Researcher: The target is bacteriohemerythrin from Variovorax: MGSATSTSAAFAWTDDLRLGWAPMDAIHEEFVELVRSLLSALPEEISEKLQAIRTHTEQHFAEEERWMDESGFPARSCHAEEHAAVLASMAGVTRKVAAGHVEAARDLARALIDWFPSHAGYLDSALAQWLCKQHLGGQPVVLRRSIAAPSQLTPETLGIQAC

The starting minibinder is: DEDDDIDLSFLSPKAQKRFKIRMKIQKMLFSLARKAYEEYGSEDEEDEEDFYFYLLIVFPKLVKLILSAQ

Predicted complex (target, then binder):
Amino acid sequence: MGSATSTSAAFAWTDDLRLGWAPMDAIHEEFVELVRSLLSALPEEISEKLQAIRTHTEQHFAEEERWMDESGFPARSCHAEEHAAVLASMAGVTRKVAAGHVEAARDLARALIDWFPSHAGYLDSALAQWLCKQHLGGQPVVLRRSIAAPSQLTPETLGIQAC
Amino acid sequence: DEDDDIDLSFLSPKAQKRFKIRMKIQKMLFSLARKAYEEYGSEDEEDEEDFYFYLLIVFPKLVKLILSAQ
Repeated sequence: MGSATSTSAAFAWTDDLRLGWAPMDAIHEEFVELVRSLLSALPEEISEKLQAIRTHTEQHFAEEERWMDESGFPARSCHAEEHAAVLASMAGVTRKVAAGHVEAARDLARALIDWFPSHAGYLDSALAQWLCKQHLGGQPVVLRRSIAAPSQLTPETLGIQAC
Repeated sequence: DEDDDIDLSFLSPKAQKRFKIRMKIQKMLFSLARKAYEEYGSEDEEDEEDFYFYLLIVFPKLVKLILSAQ
């Protein structure tokens, strides 16, 4: 009773996960909440919640890869390779849950808890910094959330408020 | 070696170093996974998925071990 609750309470959205590019931060906050939801899911909830995080993650990675392609991000290849590995892992866990091995979903949630801060802190951070520099024209970045600059792309789509 | 040519100059020197270390760990582990899959797998997509799930568990632990050993 206490051990599972204690693990779930340790993984939450915090400012330490914020990378400073608002569309990415918004997607990441949703991802964190879906992982928490899966970790604490009742057995009868697991299939639905696993599908929800899988669908979100597919869209999440596709958006990041689109940003990488459109901006010419230099480290696209290693970033996309890690994305593919995560999606393959989710496909495998989905298969195990369908076969009755529902504890695989809890193992996936724990793996994502370990993986996401590392992926975001190194790979997504680099992408966010690259995107901010492209949209701000290479100006020095002031890390204040209240500073926003117009971009050549639509501001609402890109959310250039936290660069 | 080829990945040493990736232009990371938009990052601080410290961030470049840590990114490159993490990238090397990723390449090493994914290379090991490919070799193991070729030797033990049946070229079945399900075996490859199981292998990547194992890597998802191991990879962040190894990254933390190596980068926190500073």

Modeller: All structures and binding effects here are computational predictions, not experimental measurements.

Researcher: Does the mutant with F10W, R22L, L56K and L67F outperform the starting binder?

Modeller: No, it is predicted to underperform badly. In the binder's opening loop, W10 keeps its packing against target F73, P74 and W130 and adds a hydrogen bond to the A126 backbone. But L22 in helix 1 loses arginine's salt bridge to target E82. In helix 2, F67 still meets target Y122, while K56 loses W115. The pose shifts, perhaps because of those losses, and the start remains the parent sequence.

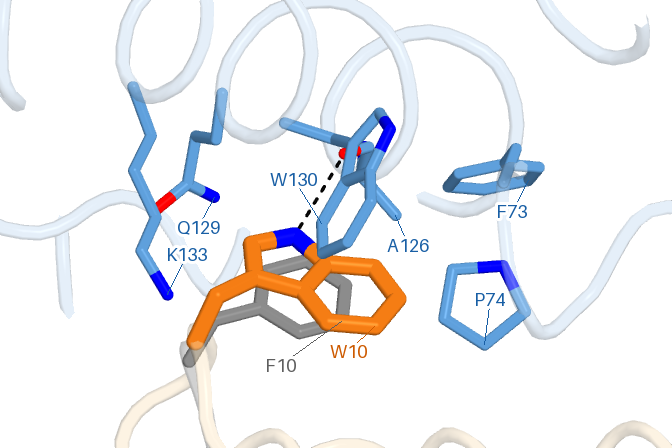
F10W beside target F73, P74, A126 and W130, with the old side chain gray, the new one orange and target residues blue. Only one of the repeated predictions is pictured each time, with dashes for its possible hydrogen bonds; the text follows the consensus of the predictions, so the two can differ.

Researcher: Are L11F, M23L, F30L and F53V likely to reinforce the interaction?

Modeller: No, they are predicted to undermine it severely, and no reliable pose emerges. In the parent sequence, loop residue L11 rests on target A126 and Q129, while helix 1 sets M23 on C78 and F30 on E81, E82 and A85. From helix 2, F53 covers target S89, V93, D107 and L108, a patch valine may be too short to fill.

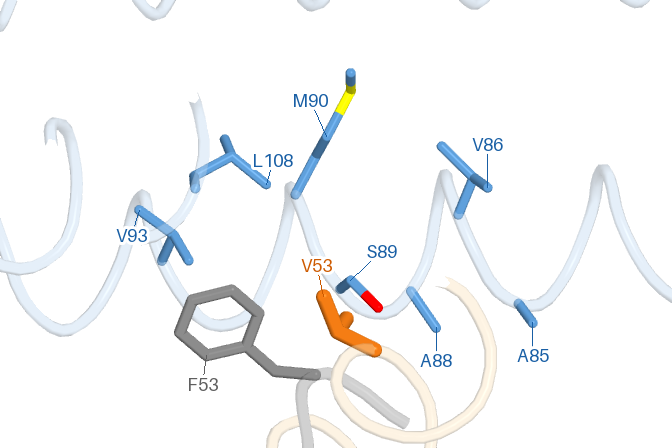
F53V, overlaid on the earlier pose, near target S89, V93 and L108.

Researcher: Tell me what L8F with V63Y does to affinity.

Modeller: It lowers predicted affinity. Loop residue 8 goes from grazing target A75 to having no stable contact. In helix 2, Y63 packs on target S118 and Y122, but binder L67 loses Y122 and F59 loses E82. The larger ring may simply displace its neighbours.

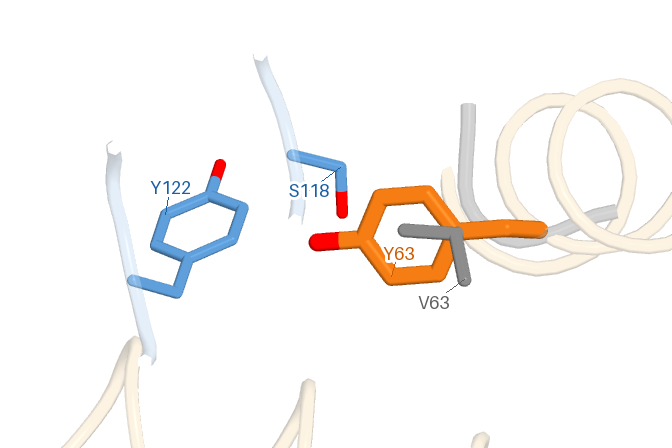
V63Y beside target S118 and Y122.

Researcher: Evaluate I6P, F10L, F19Y and F30E: better binder, worse or equivalent?

Modeller: A much worse binder in the model, with no dependable pose. Originally I6 and F10 cover the target loop around P74, and F19 in helix 1 sits among target A75, C78 and L123. These swaps disturb that greasy cluster, and E30 could be repelled by target E81 and E82.

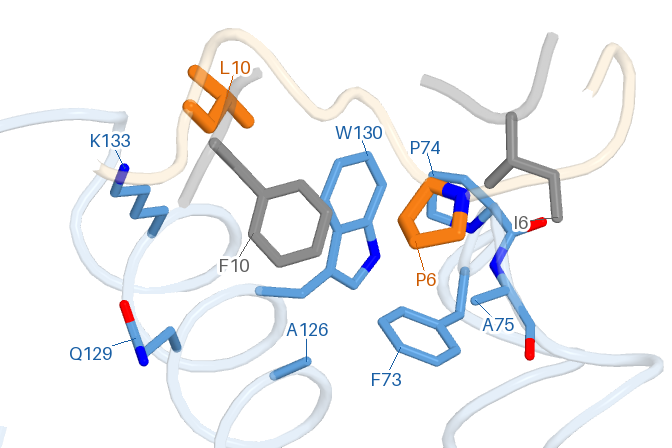
F10L and I6P, overlaid on the earlier pose, near target F73, P74 and W130.

Researcher: Briefly, what is the binding consequence of D7L, F10W, E46K and L56Y?

Modeller: A steep predicted decline, and the binder cannot be placed with confidence. Loop residue D7 only brushes target P74, but E46 in helix 2 pairs with target R95, which lysine would be expected to repel. The swaps also add bulk where F10 meets target W130 and L56 meets W115.

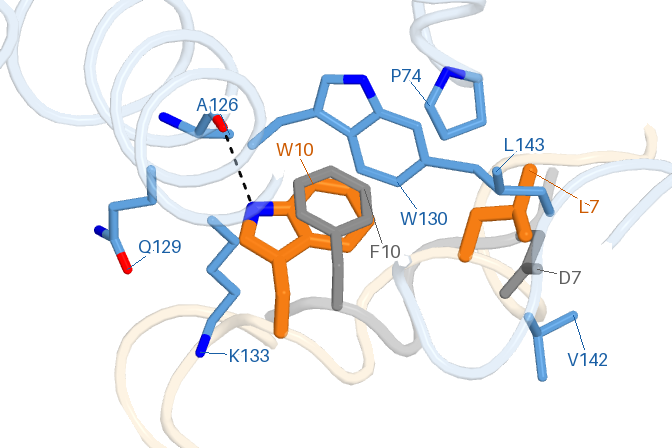
F10W and D7L near target P74, A126 and W130.

Researcher: Would the binder bind better or worse after F10R and E46P?

Modeller: Far worse, the prediction says, again without a trustworthy pose. Arginine brings charge to the largely nonpolar site around target F73 and W130, while proline cannot form the salt bridge to R95 and may distort the helix. Either could be responsible.

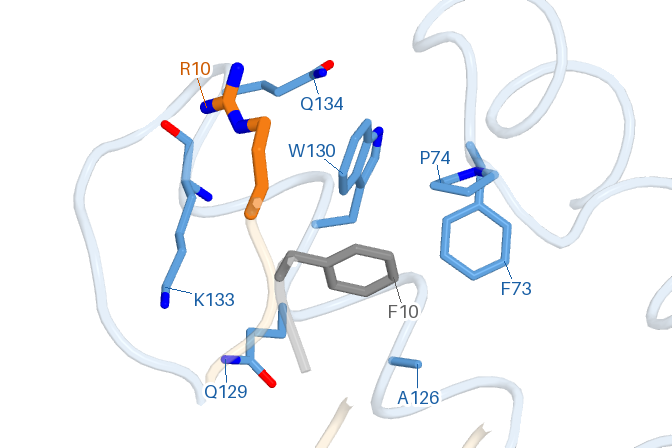
F10R near target F73, P74 and W130.

Researcher: Is it correct that F19L with I57F outperforms the parent sequence?

Modeller: No, predicted performance is on par, so the parent sequence stays. L19 keeps target Y122 but loses A75, C78, L123 and A126. In helix 2, F57 packs on target D107 and A111, where isoleucine hardly reached A111. The gain may offset the loss.

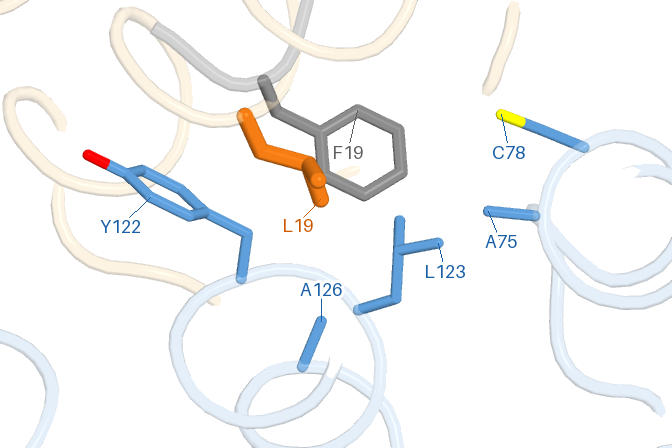
F19L among target A75, C78, Y122 and L123.

Researcher: Is the interaction likely to be strengthened by F10L, L11G, F19W and E46K?

Modeller: No, it is likely to be greatly weakened, and the model finds no convincing pose. Smaller residues at 10 and 11 would cover less of target A126 and Q129, tryptophan may crowd the space by C78, and K46 would face a like charge in target R95.

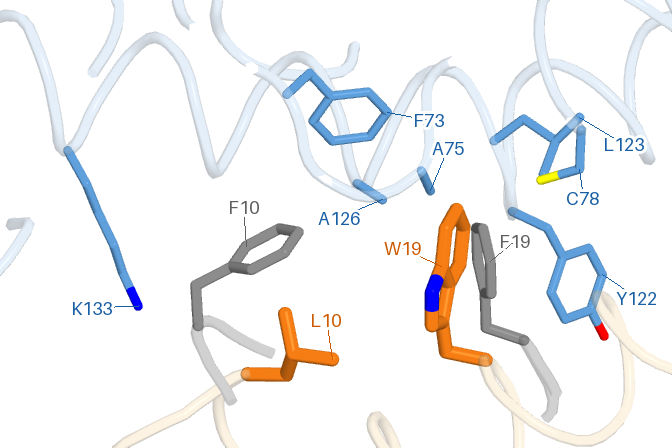
F19W and F10L, overlaid on the earlier pose, near target F73, C78 and A126.

Researcher: What do D7L, R22S, F30W and E49N do to affinity?

Modeller: They lower it sharply in the prediction. L7 gains target F73 and P74, but binder F10 loses both. W30 keeps target E82 and A85, while S22 has no lasting contact and N49, in helix 2, loses the salt bridge to target R95. Giving up charge pairing on both helices is a plausible cost.

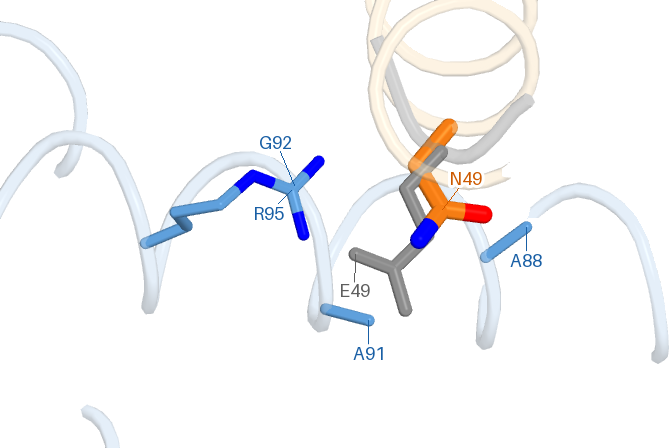
E49N near target A88, G92 and R95.

Researcher: How do you rate F10W, F19W, E46W and L56Q?

Modeller: As a worse predicted binder. W10 again bonds to the target A126 backbone, but W19 holds only A75 and C78, and Q56 loses A111. Binder W46 and D50 both let go of target R95. Binder D47 pairs with it instead, apparently without making up for the losses.

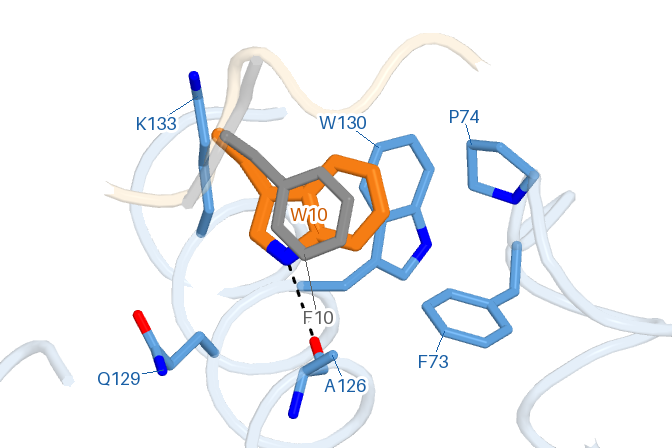
F10W among target F73, A126 and W130.

Researcher: Sum up the effect of F19V, R22H, F53Y and P60F on binding.

Modeller: A large computed decline. V19 scarcely reaches the target, and H22 has a hydrogen bond to target E82 in place of the salt bridge. Y53 bonds to target D107 but leaves S89 and L108. In helix 2, F60 keeps target W115 and trades D114 for E82. Thinner nonpolar packing may contribute.

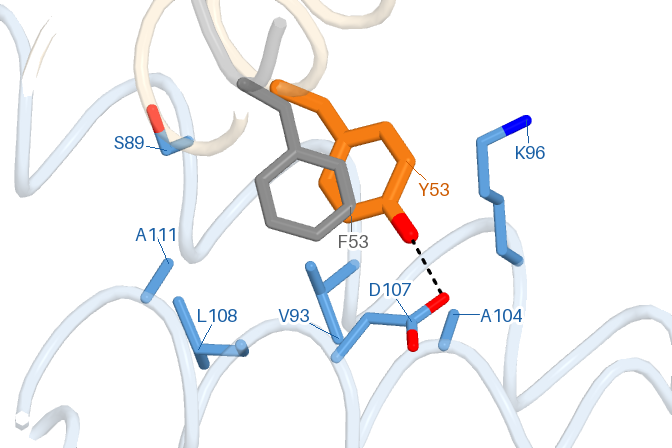
F53Y near target V93, K96, D107 and L108.

Researcher: Better or worse after R18N, R22Y, Q26R and L67M?

Modeller: Better, by prediction, and this becomes the parent sequence. In helix 1, R26 forms salt bridges with target E81 and E82, where glutamine only hydrogen-bonded to E81. Y22 bonds to target E82 and packs on S118, Y122 and L123. N18 loses a hydrogen bond to target Y122 but still touches it, as does M67. Position 26 may take over the charge pairing and free 22 for a ring, though no swap is isolated.

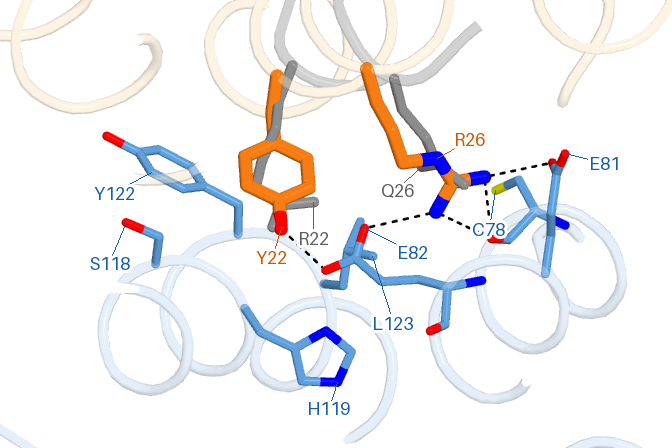
R22Y and Q26R beside target E81, E82, Y122 and L123.

Researcher: Does A15E with L55A outperform this parent sequence?

Modeller: No, it is predicted to be level and is not kept. E15 in helix 1 gains a hydrogen bond to target Q129, while binder L11 loses that residue, which may be an even trade. Position 55 in helix 2 makes no regular contact either way.

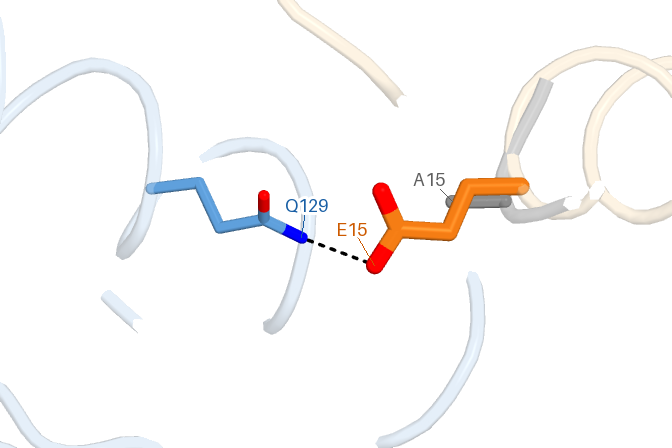
A15E beside target Q129.

Researcher: Are F30Y, E49D, P60T and M67L likely to reinforce binding?

Modeller: No, they likely undermine it. D49 keeps the salt bridge to target R95 but loses A91 and G92, as might be expected of a shorter acid. Y30 loses target E81, and binder R26 loses its salt bridge there. T60 and L67 keep their predecessors' contacts.

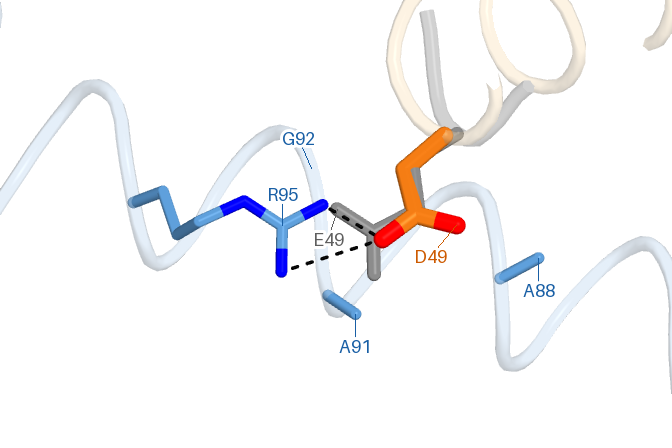
E49D near target A88, G92 and R95.

Researcher: Tell me how L29F and P60T affect affinity.

Modeller: Predicted affinity drops a long way. Position 29 in helix 1 stays clear of the target, and T60 still meets target D114 and W115, so their own contacts don't explain it. Elsewhere, binder I6 and F19 lose target C78 and F30 loses A85, suggesting an indirect effect on how the binder sits.

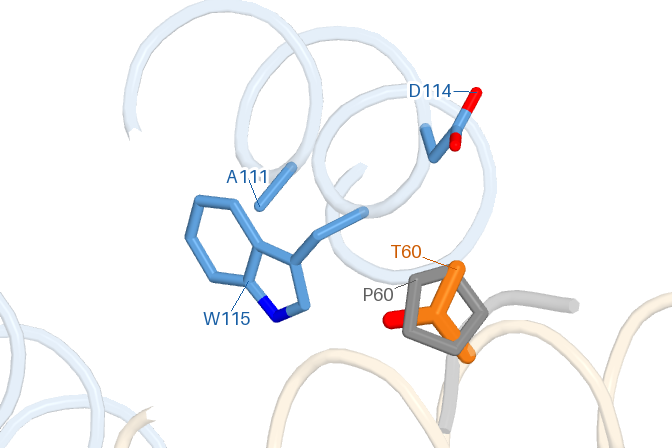
P60T beside target D114 and W115.

Researcher: Evaluate Y22R with E49K.

Modeller: A worse binder, as modelled. R22 regains its salt bridge to target E82 while binder R26 loses its own, so the arginines may compete. K49 still packs on target A88, A91 and G92, but cannot pair with R95.

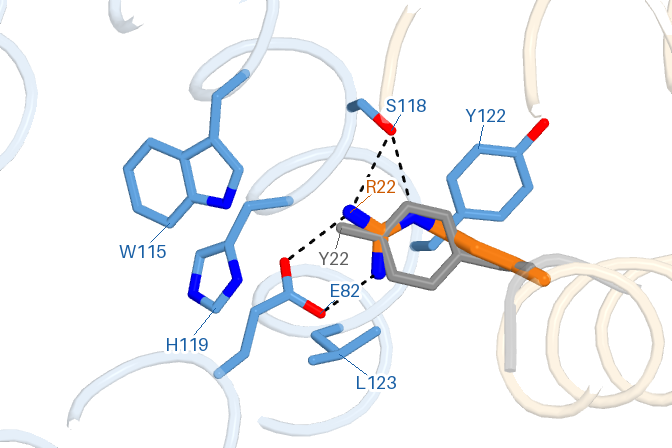
Y22R near target E82, S118 and Y122.

Researcher: What follows from D3I and F51M?

Modeller: Improvement, in the prediction, so both join the parent sequence. The contacts don't explain it. D3, near the binder's N-terminus, only skims target C78, and I3 has no persistent contact. Neither does position 51 in helix 2, before or after.

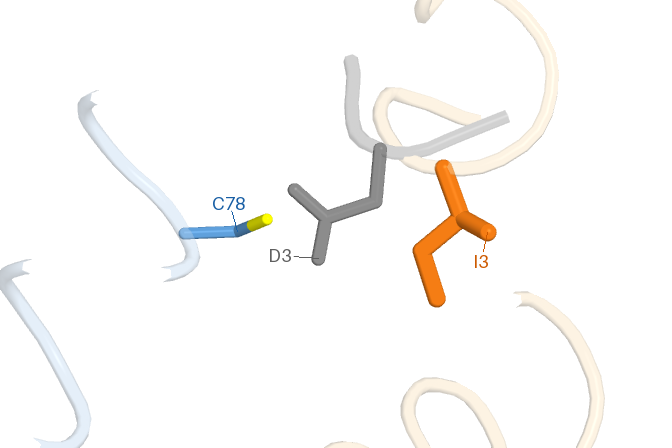
D3I near target C78.

Researcher: Would it bind better or worse with D7W, F10M, E46H and M67I?

Modeller: Much worse, according to the model. W7 spreads over target P74, A75, A126 and W130, but seems to displace existing packing, as binder I6 loses P74 and A75, and M10 moves to target Q129 and I160. H46 touches target R95 without a salt bridge, and I67 stays on Y122.

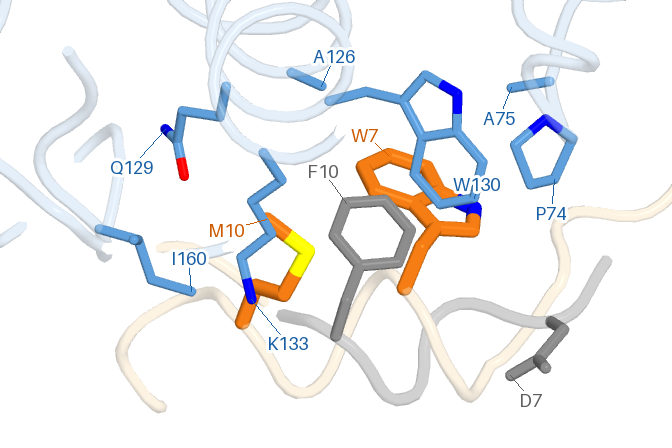
F10M and D7W near target P74, W130 and I160.

Researcher: Is it correct that D7A, L11A, E49H and F53M beat the parent sequence?

Modeller: No, that mutant is predicted to fall well short. M53 keeps phenylalanine's contacts and A7 gains target F73 and P74. However, A11 loses target A126, H49 offers R95 only a hydrogen bond, and binder F19 slips off target C78 and A126. Loosening at both ends of the site may be the cause.

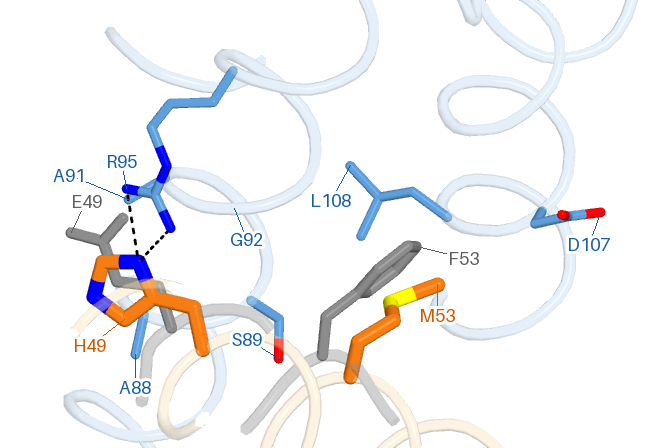
F53M and E49H near target S89, R95 and L108.

Researcher: Which design is best overall?

Modeller: The one carrying D3I, R18N, R22Y, Q26R, F51M and L67M, which has a confidently modelled interface and is predicted to bind better than the start: DEIDDIDLSFLSPKAQKNFKIYMKIRKMLFSLARKAYEEYGSEDEEDEEDMYFYLLIVFPKLVKLIMSAQ

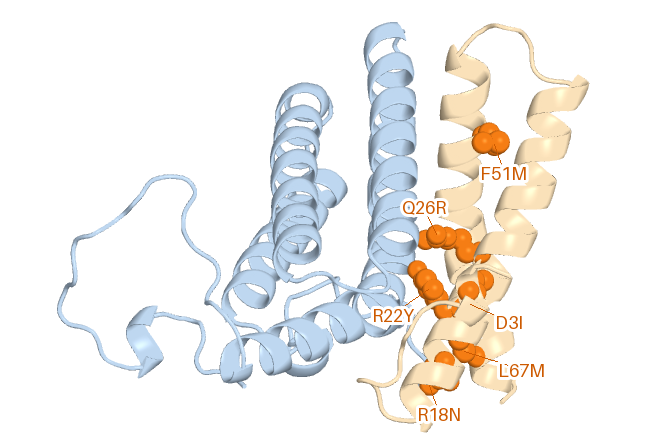
The final complex, with the target pale blue, the binder pale orange and side chains that differ from the start as orange spheres.

Researcher: What does this target want from a binder?

Modeller: The predictions favor nonpolar packing flanked by matched charges, though grouped swaps make each position's role an inference. Binder I6, F10, L11 and F19 cover the target patch around P74, C78, A126 and W130. On helix 2, F53 sits against target V93 and L108, and L56 and P60 against W115.

The target's acidic E81 and E82 suit arginine at binder position 26, with tyrosine at 22 bonding to E82 and packing on Y122. Target R95 and K96 suit the binder's acidic E46, E49 and D50, and target D114 pairs with binder K61 and K64.

The predictions argue against removing or reversing the acids facing R95, replacing binder F10, restoring arginine at 22 beside R26, or adding bulk that displaces existing packing. An extra contact often comes at a neighbour's expense.